Biochemist: The target is a glutaredoxin domain-containing protein from Chloroflexota: MHDPNLYNRQPSKIVVYSVNWCPDCRRAKFFLLRRKITYLEVDIDNDPTAADFVRKLNRGDRTVPMMVFPDGSLLIEPSNDDLVRKFSSS

The starting design is a 92-residue minibinder: GYEELFERGLELFKGHPGGATEDEFFSMLDAFDEIAFRRFGLSRKQQRIFFKEVLEKFVELVKNMSDDEPFSYEDFKLILKASAAILKKILQ

The predicted pose of the binder on its target:
Amino acid sequence: MHDPNLYNRQPSKIVVYSVNWCPDCRRAKFFLLRRKITYLEVDIDNDPTAADFVRKLNRGDRTVPMMVFPDGSLLIEPSNDDLVRKFSSS
Amino acid sequence: GYEELFERGLELFKGHPGGATEDEFFSMLDAFDEIAFRRFGLSRKQQRIFFKEVLEKFVELVKNMSDDEPFSYEDFKLILKASAAILKKILQ
Repeated sequence: MHDPNLYNRQPSKIVVYSVNWCPDCRRAKFFLLRRKITYLEVDIDNDPTAADFVRKLNRGDRTVPMMVFPDGSLLIEPSNDDLVRKFSSS
Repeated sequence: GYEELFERGLELFKGHPGGATEDEFFSMLDAFDEIAFRRFGLSRKQQRIFFKEVLEKFVELVKNMSDDEPFSYEDFKLILKASAAILKKILQ
């Protein structure tokens, strides 16, 4: 499955790159779901191309969650407060 | 078993009589899941299935809540009950 949003710095939807059993990843997804914000989820353990994309954007590290926004901005390992601030900005 | 895990999970909420903030609620769920995964030794595949199914239950829980509404004991109980049932299904 090749969605053009999955390896794109300016996706049409928010993309959340995650792995299994990752509390911070689950927190990010819960945050978006509670606010009914549409997003694509990518499990980088099952998508080597996505894992390479994450590493490219994060100086070689596979740090998750990584959230890529349509405006090209990134959040890397955001706290709940980081998420609140991101969605409070105009 | 699963009933004991469920009851132990409910103890996490006792510190929040007026309800839990979003951050507190997620932290309690993380603590519960860690205990469950260690107790039952879930494989990565089983963990993936568990997280996906719990996420679906969370969507049902919040569909009629406002995004600033605190989570109640009943909300937590619903998710833990679903989590225990999902674990039972996965481990059969």

Where does it sit?

Structural biologist: On a mostly helical face, where target arginines R26, R27, R34 and R35 surround hydrophobic F30 and L33, beside a target loop carrying N20 and W21. The binder uses helices 2 and 3 and the following loop. All structures and changes in binding here are predictions, not measurements. Each design edits the best binder so far, called the reference.

Biochemist: In helix 2, D23 and D30 form salt bridges with target R27, and D30 also with target R26. What do D23F and D30F do?

Structural biologist: Together they are predicted to impair binding. No reliable pose emerges, but phenylalanine cannot replace those charge pairs, which may explain it.

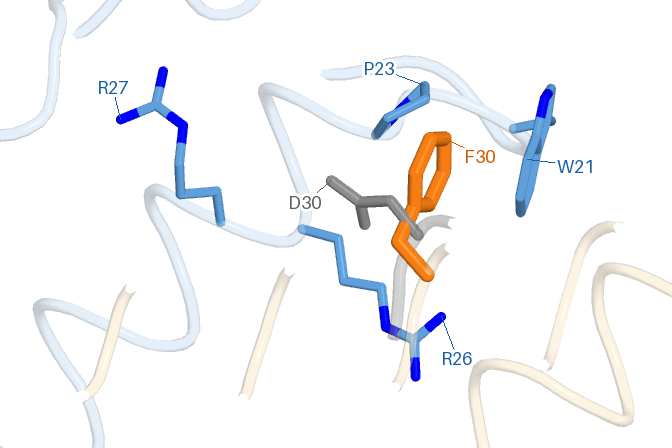
D30F near target W21, P23, R26 and R27, with the old side chain gray, the new one orange and target residues blue. Only one of the repeated predictions is pictured each time, with dashes for its possible hydrogen bonds; the text counts only contacts that most of the models share.

Biochemist: And F51V with D67P? F51 in helix 3 rests against target W21 and R26, while loop residue D67 contacts target R34 and R35.

Structural biologist: Predicted binding is impaired, and the binder's placement is uncertain. Valine may be too small to replace the ring, though the edits are not separated here.

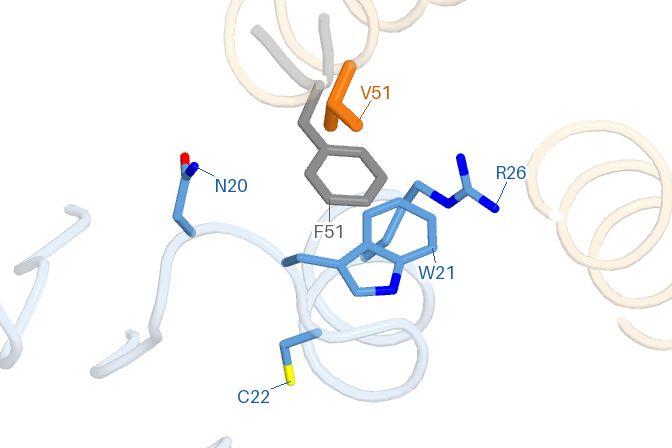
F51V beside target N20, W21, C22 and R26.

Biochemist: K63 in helix 3 only grazes target K36. What about K63Y?

Structural biologist: It is predicted to impair binding. There is no dependable pose, and such a marginal contact doesn't explain the loss.

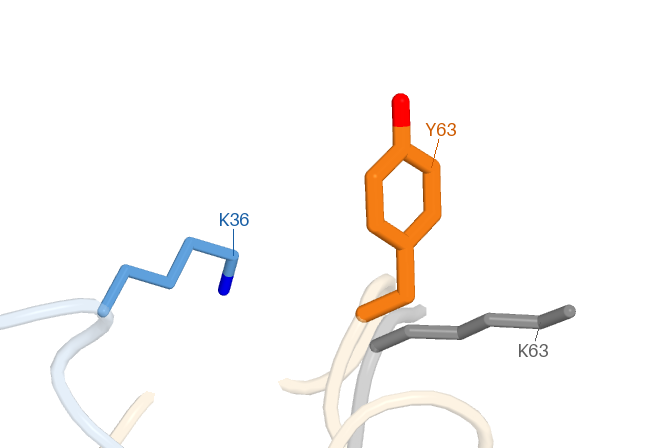
K63Y beside target K36.

Biochemist: E22 in helix 2 pairs with target R34 and R35, and R44 in helix 3 with target D45. How do E22A and R44P fare?

Structural biologist: They impair predicted binding, leaving the pose unresolved. Lost salt bridges could be responsible, as could proline disturbing the helix.

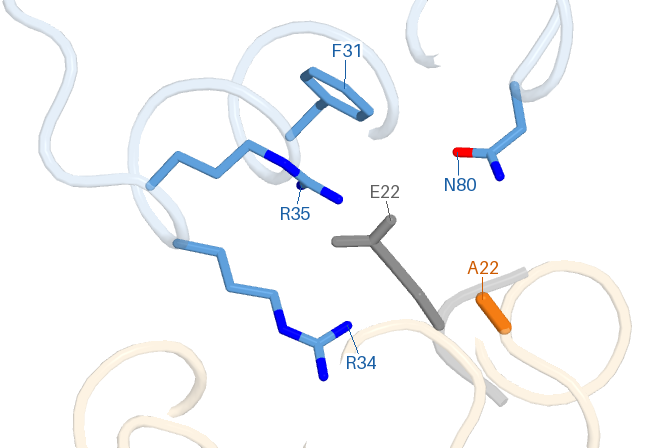
E22A near target F31, R34, R35 and N80.

Biochemist: What if E22Y replaces that same acid, while F26M changes a helix 2 ring lying against target R27 and F30?

Structural biologist: That is predicted to impair binding severely. Without a trustworthy structure, I can only suspect the combined loss of charge pairing and aromatic packing.

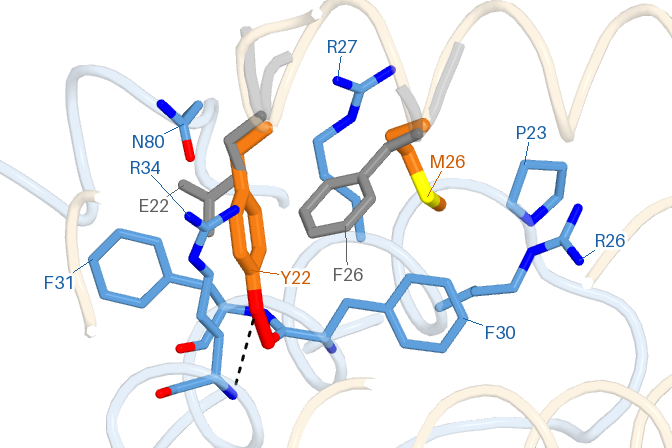
E22Y and F26M among target R26, R27, F30, F31 and R34.

Biochemist: L29 in helix 2 touches target R26 and F30. What about L29D, with D67E beside target R34 and R35?

Structural biologist: The prediction is impaired binding, with no settled pose. D67E keeps its charge, while L29D puts an acid at a hydrophobic contact, a plausible but unproven cost.

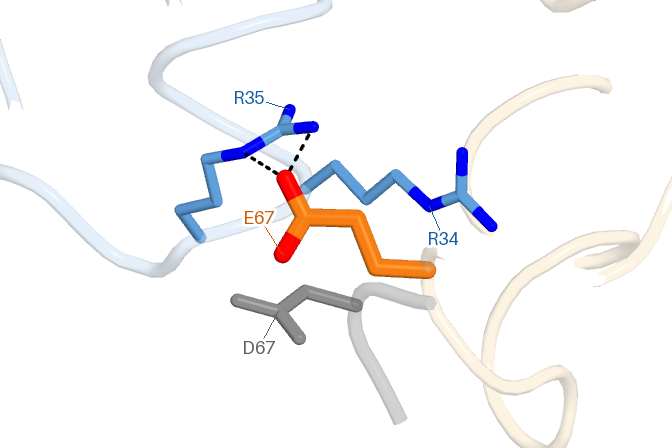
D67E beside target R34 and R35.

Biochemist: V59 in helix 3 leans on target L33. Does V59K matter?

Structural biologist: Predicted binding is essentially unchanged, so the reference stays. The lysine finds no lasting partner, while binder F51 picks up target N20. The valine contact seems dispensable here.

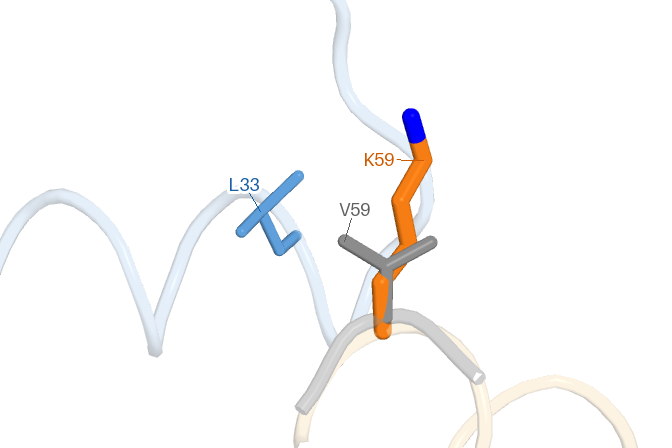
V59K beside target L33.

Biochemist: And F51T alone, replacing the ring against target W21 and R26?

Structural biologist: It is predicted to impair binding. The pose is uncertain, but threonine, like valine, probably cannot fill the ring's space.

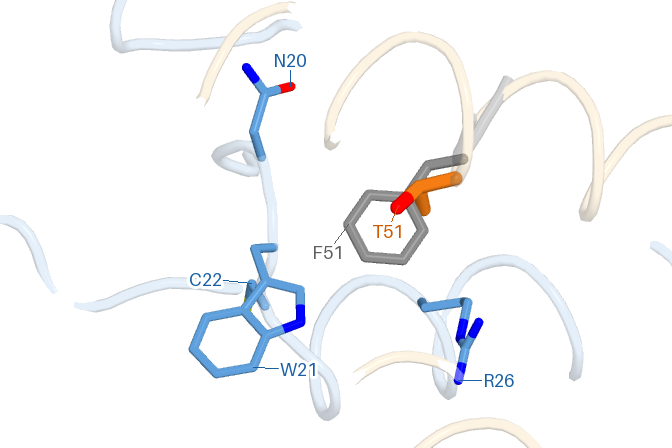
F51T laid onto the reference pose, near target N20, W21, C22 and R26.

Biochemist: F37 in helix 2 meets target W21, and F71 in the loop meets target R34. What follows from F37I and F71Y?

Structural biologist: Binding is predicted to stay about level, and neither edit is kept. Y71 adds a hydrogen bond to target R34, while I37 loses target W21 and binder R48 loses target N20. These effects may cancel.

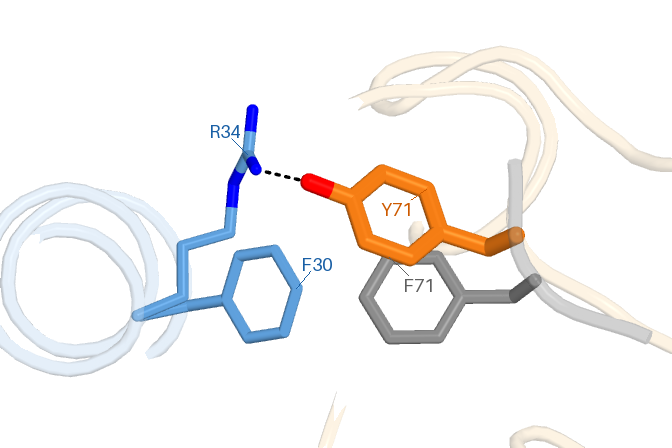
F71Y beside target F30 and R34.

Biochemist: What about D30E and E34G in helix 2? D30 bridges target R26 and R27, whereas E34 has no consistent partner.

Structural biologist: They are expected to impair binding, and no clear pose results. The longer acid might fit poorly, or glycine might loosen the helix.

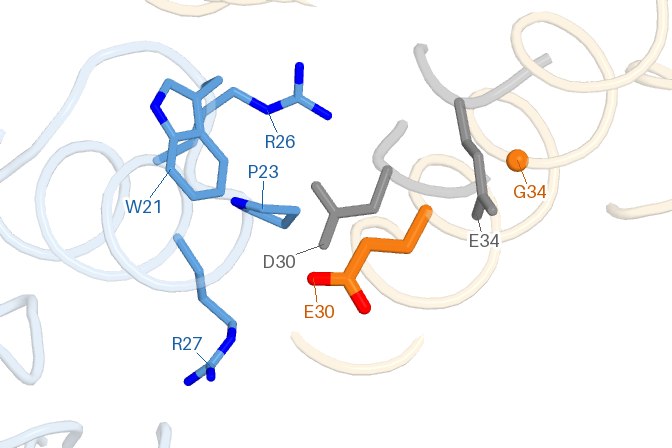
D30E and E34G with target W21, P23, R26 and R27.

Biochemist: Returning to the loop's ring against target R34, what does F71L do?

Structural biologist: It is predicted to improve binding and becomes the reference. L71 lies against target F30 instead, as binder E22 now does, although some other contacts drop away. Leucine may let this end settle better around the target's ring.

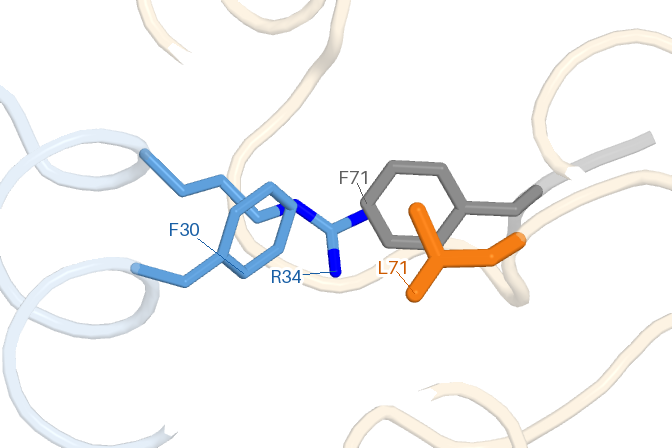
F71L beside target F30 and R34.

Biochemist: R48 in helix 3 touches target N20. And R48A?

Structural biologist: Predicted binding improves, so the edit carries forward. Alanine still touches target N20, and binder F51 shifts onto target C22 and P23. Removing a long, positive side chain may ease the approach to this arginine-rich face.

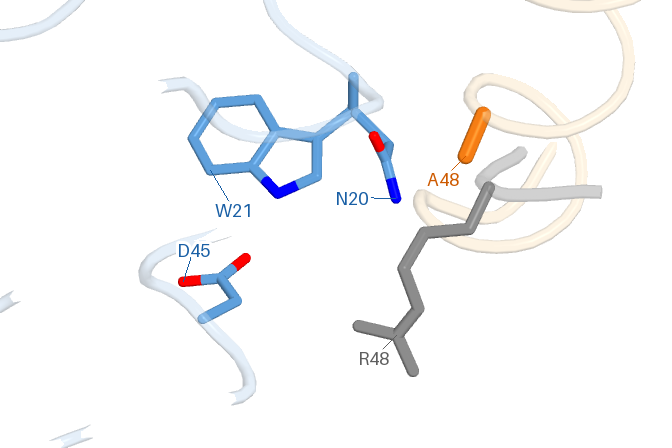
R48A near target N20, W21 and D45.

Biochemist: What happens when A48L enlarges that alanine against target N20?

Structural biologist: Modelled binding is sharply impaired, so alanine stays. Leucine merely brushes target W21, and binder F51 regains target N20. Since alanine beats both arginine and leucine, small size probably matters.

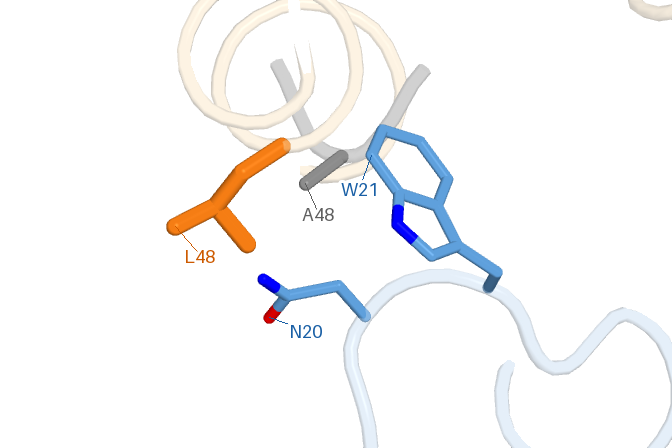
A48L beside target N20 and W21.

Biochemist: V62 in helix 3 now sits against target F30 and R34. How does V62S fare?

Structural biologist: It is predicted to impair binding greatly. Serine holds no stable contact, and packing is lost elsewhere too. The target's ring and arginine stem apparently need a nonpolar partner here.

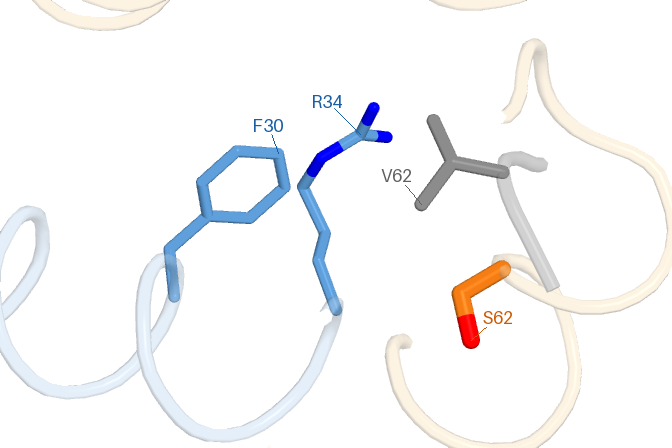
V62S beside target F30 and R34.

Biochemist: D67 now touches target R34 and forms a salt bridge with target R35. What about D67P alone?

Structural biologist: Little changes in predicted binding, and it is not kept. Proline still touches target R35, so that salt bridge looks optional. This also points toward F51V in the earlier pair, though the background differs.

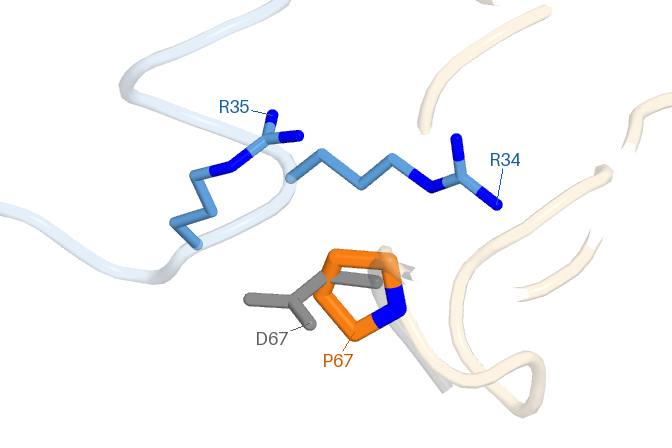
D67P beside target R34 and R35.

Biochemist: F58 in helix 3 contacts target F30. What does F58E do?

Structural biologist: It improves predicted binding, giving a new reference. Glutamate keeps the target F30 contact and adds a salt bridge to target R26. That gain seems to outweigh some lost packing and binder D30 coming near the like-charged target D24.

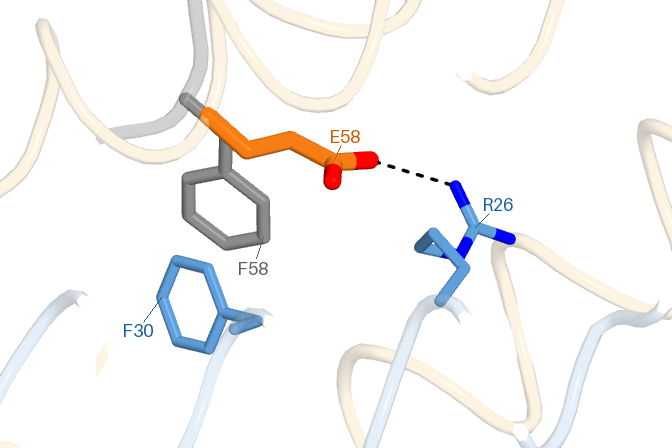
F58E beside target R26 and F30.

Biochemist: Binder F26 lies across target R26, R27 and F30. And F26D?

Structural biologist: That edit is predicted to impair binding. Aspartate retains target R27 and hydrogen-bonds to target N80, but loses target R26 and F30. It is probably too short to span the patch.

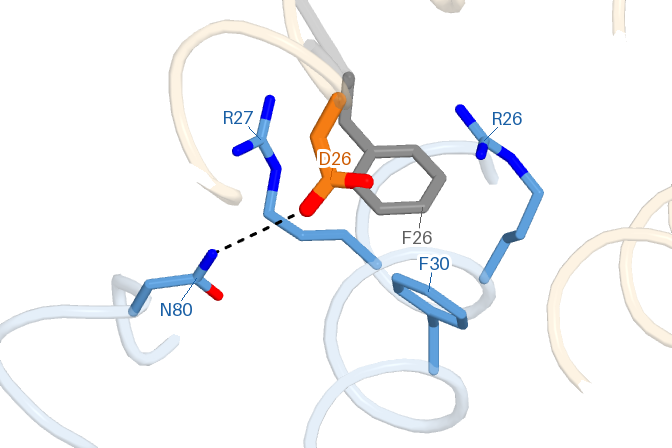
F26D among target R26, R27, F30 and N80.

Biochemist: What about F26E at that same patch, with Q47K in helix 3, where glutamine skims target N20 and W21?

Structural biologist: The pair is predicted to improve binding and joins the reference. E26 keeps target R27 and F30 and forms a salt bridge with target R26, which binder D33 gives up. K47 rests on target W21. Glutamate's extra reach may allow both packing and charge pairing, but neither edit can be credited alone.

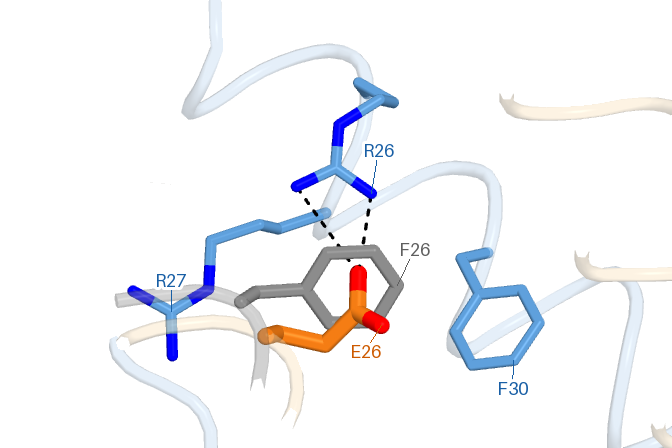
F26E among target R26, R27 and F30.

Biochemist: E22 touches target F30 and pairs with target R34 and R35, while F51 covers target W21, C22, P23 and R26. What do E22A and F51T do?

Structural biologist: They are predicted to impair binding heavily, and no credible pose remains. The likely cause is weakened anchoring at both ends of the site.

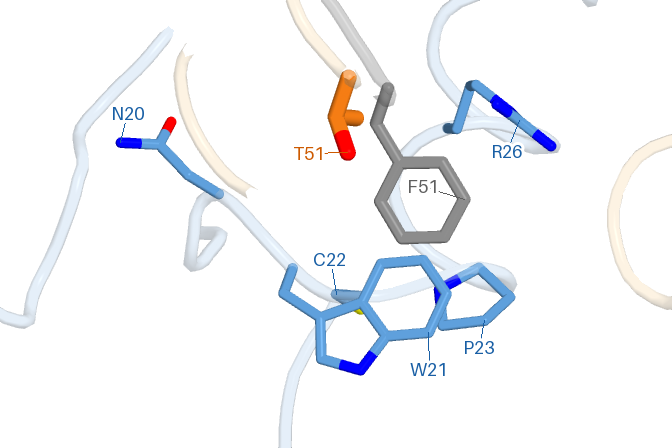
F51T near target N20, W21, C22, P23 and R26.

Biochemist: Which design ranks highest overall?

Structural biologist: The one carrying F26E, Q47K, R48A, F58E and F71L, with a confidently modelled interface and far better predicted binding than the start: GYEELFERGLELFKGHPGGATEDEFESMLDAFDEIAFRRFGLSRKQKAIFFKEVLEKEVELVKNMSDDEPLSYEDFKLILKASAAILKKILQ

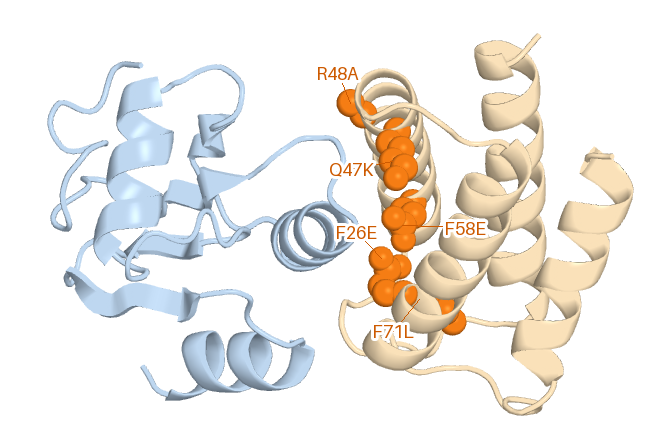
The final complex, with the target pale blue, the binder pale orange and side chains that differ from the start as orange spheres.

Biochemist: So what does this target want from a binder?

Structural biologist: The predictions favor acids facing its arginines: binder E22 for target R34 and R35, and binder D23, E26, D30 and E58 around target R26 and R27. Glutamate suits positions that also lie against target F30. They favor a ring at binder position 51, small alanine at 48, and nonpolar V62 and L71. Binder L55 adds packing, K47 meets target W21, and the binder's loop holds target R34 through backbone hydrogen bonds.

On the binder, they disfavor bulk at 48, a small side chain at 51, serine at 62, aspartate at 26 and tyrosine at 63. Removing the acids at 22, 23 and 30 also looks costly, though that evidence comes only from paired edits.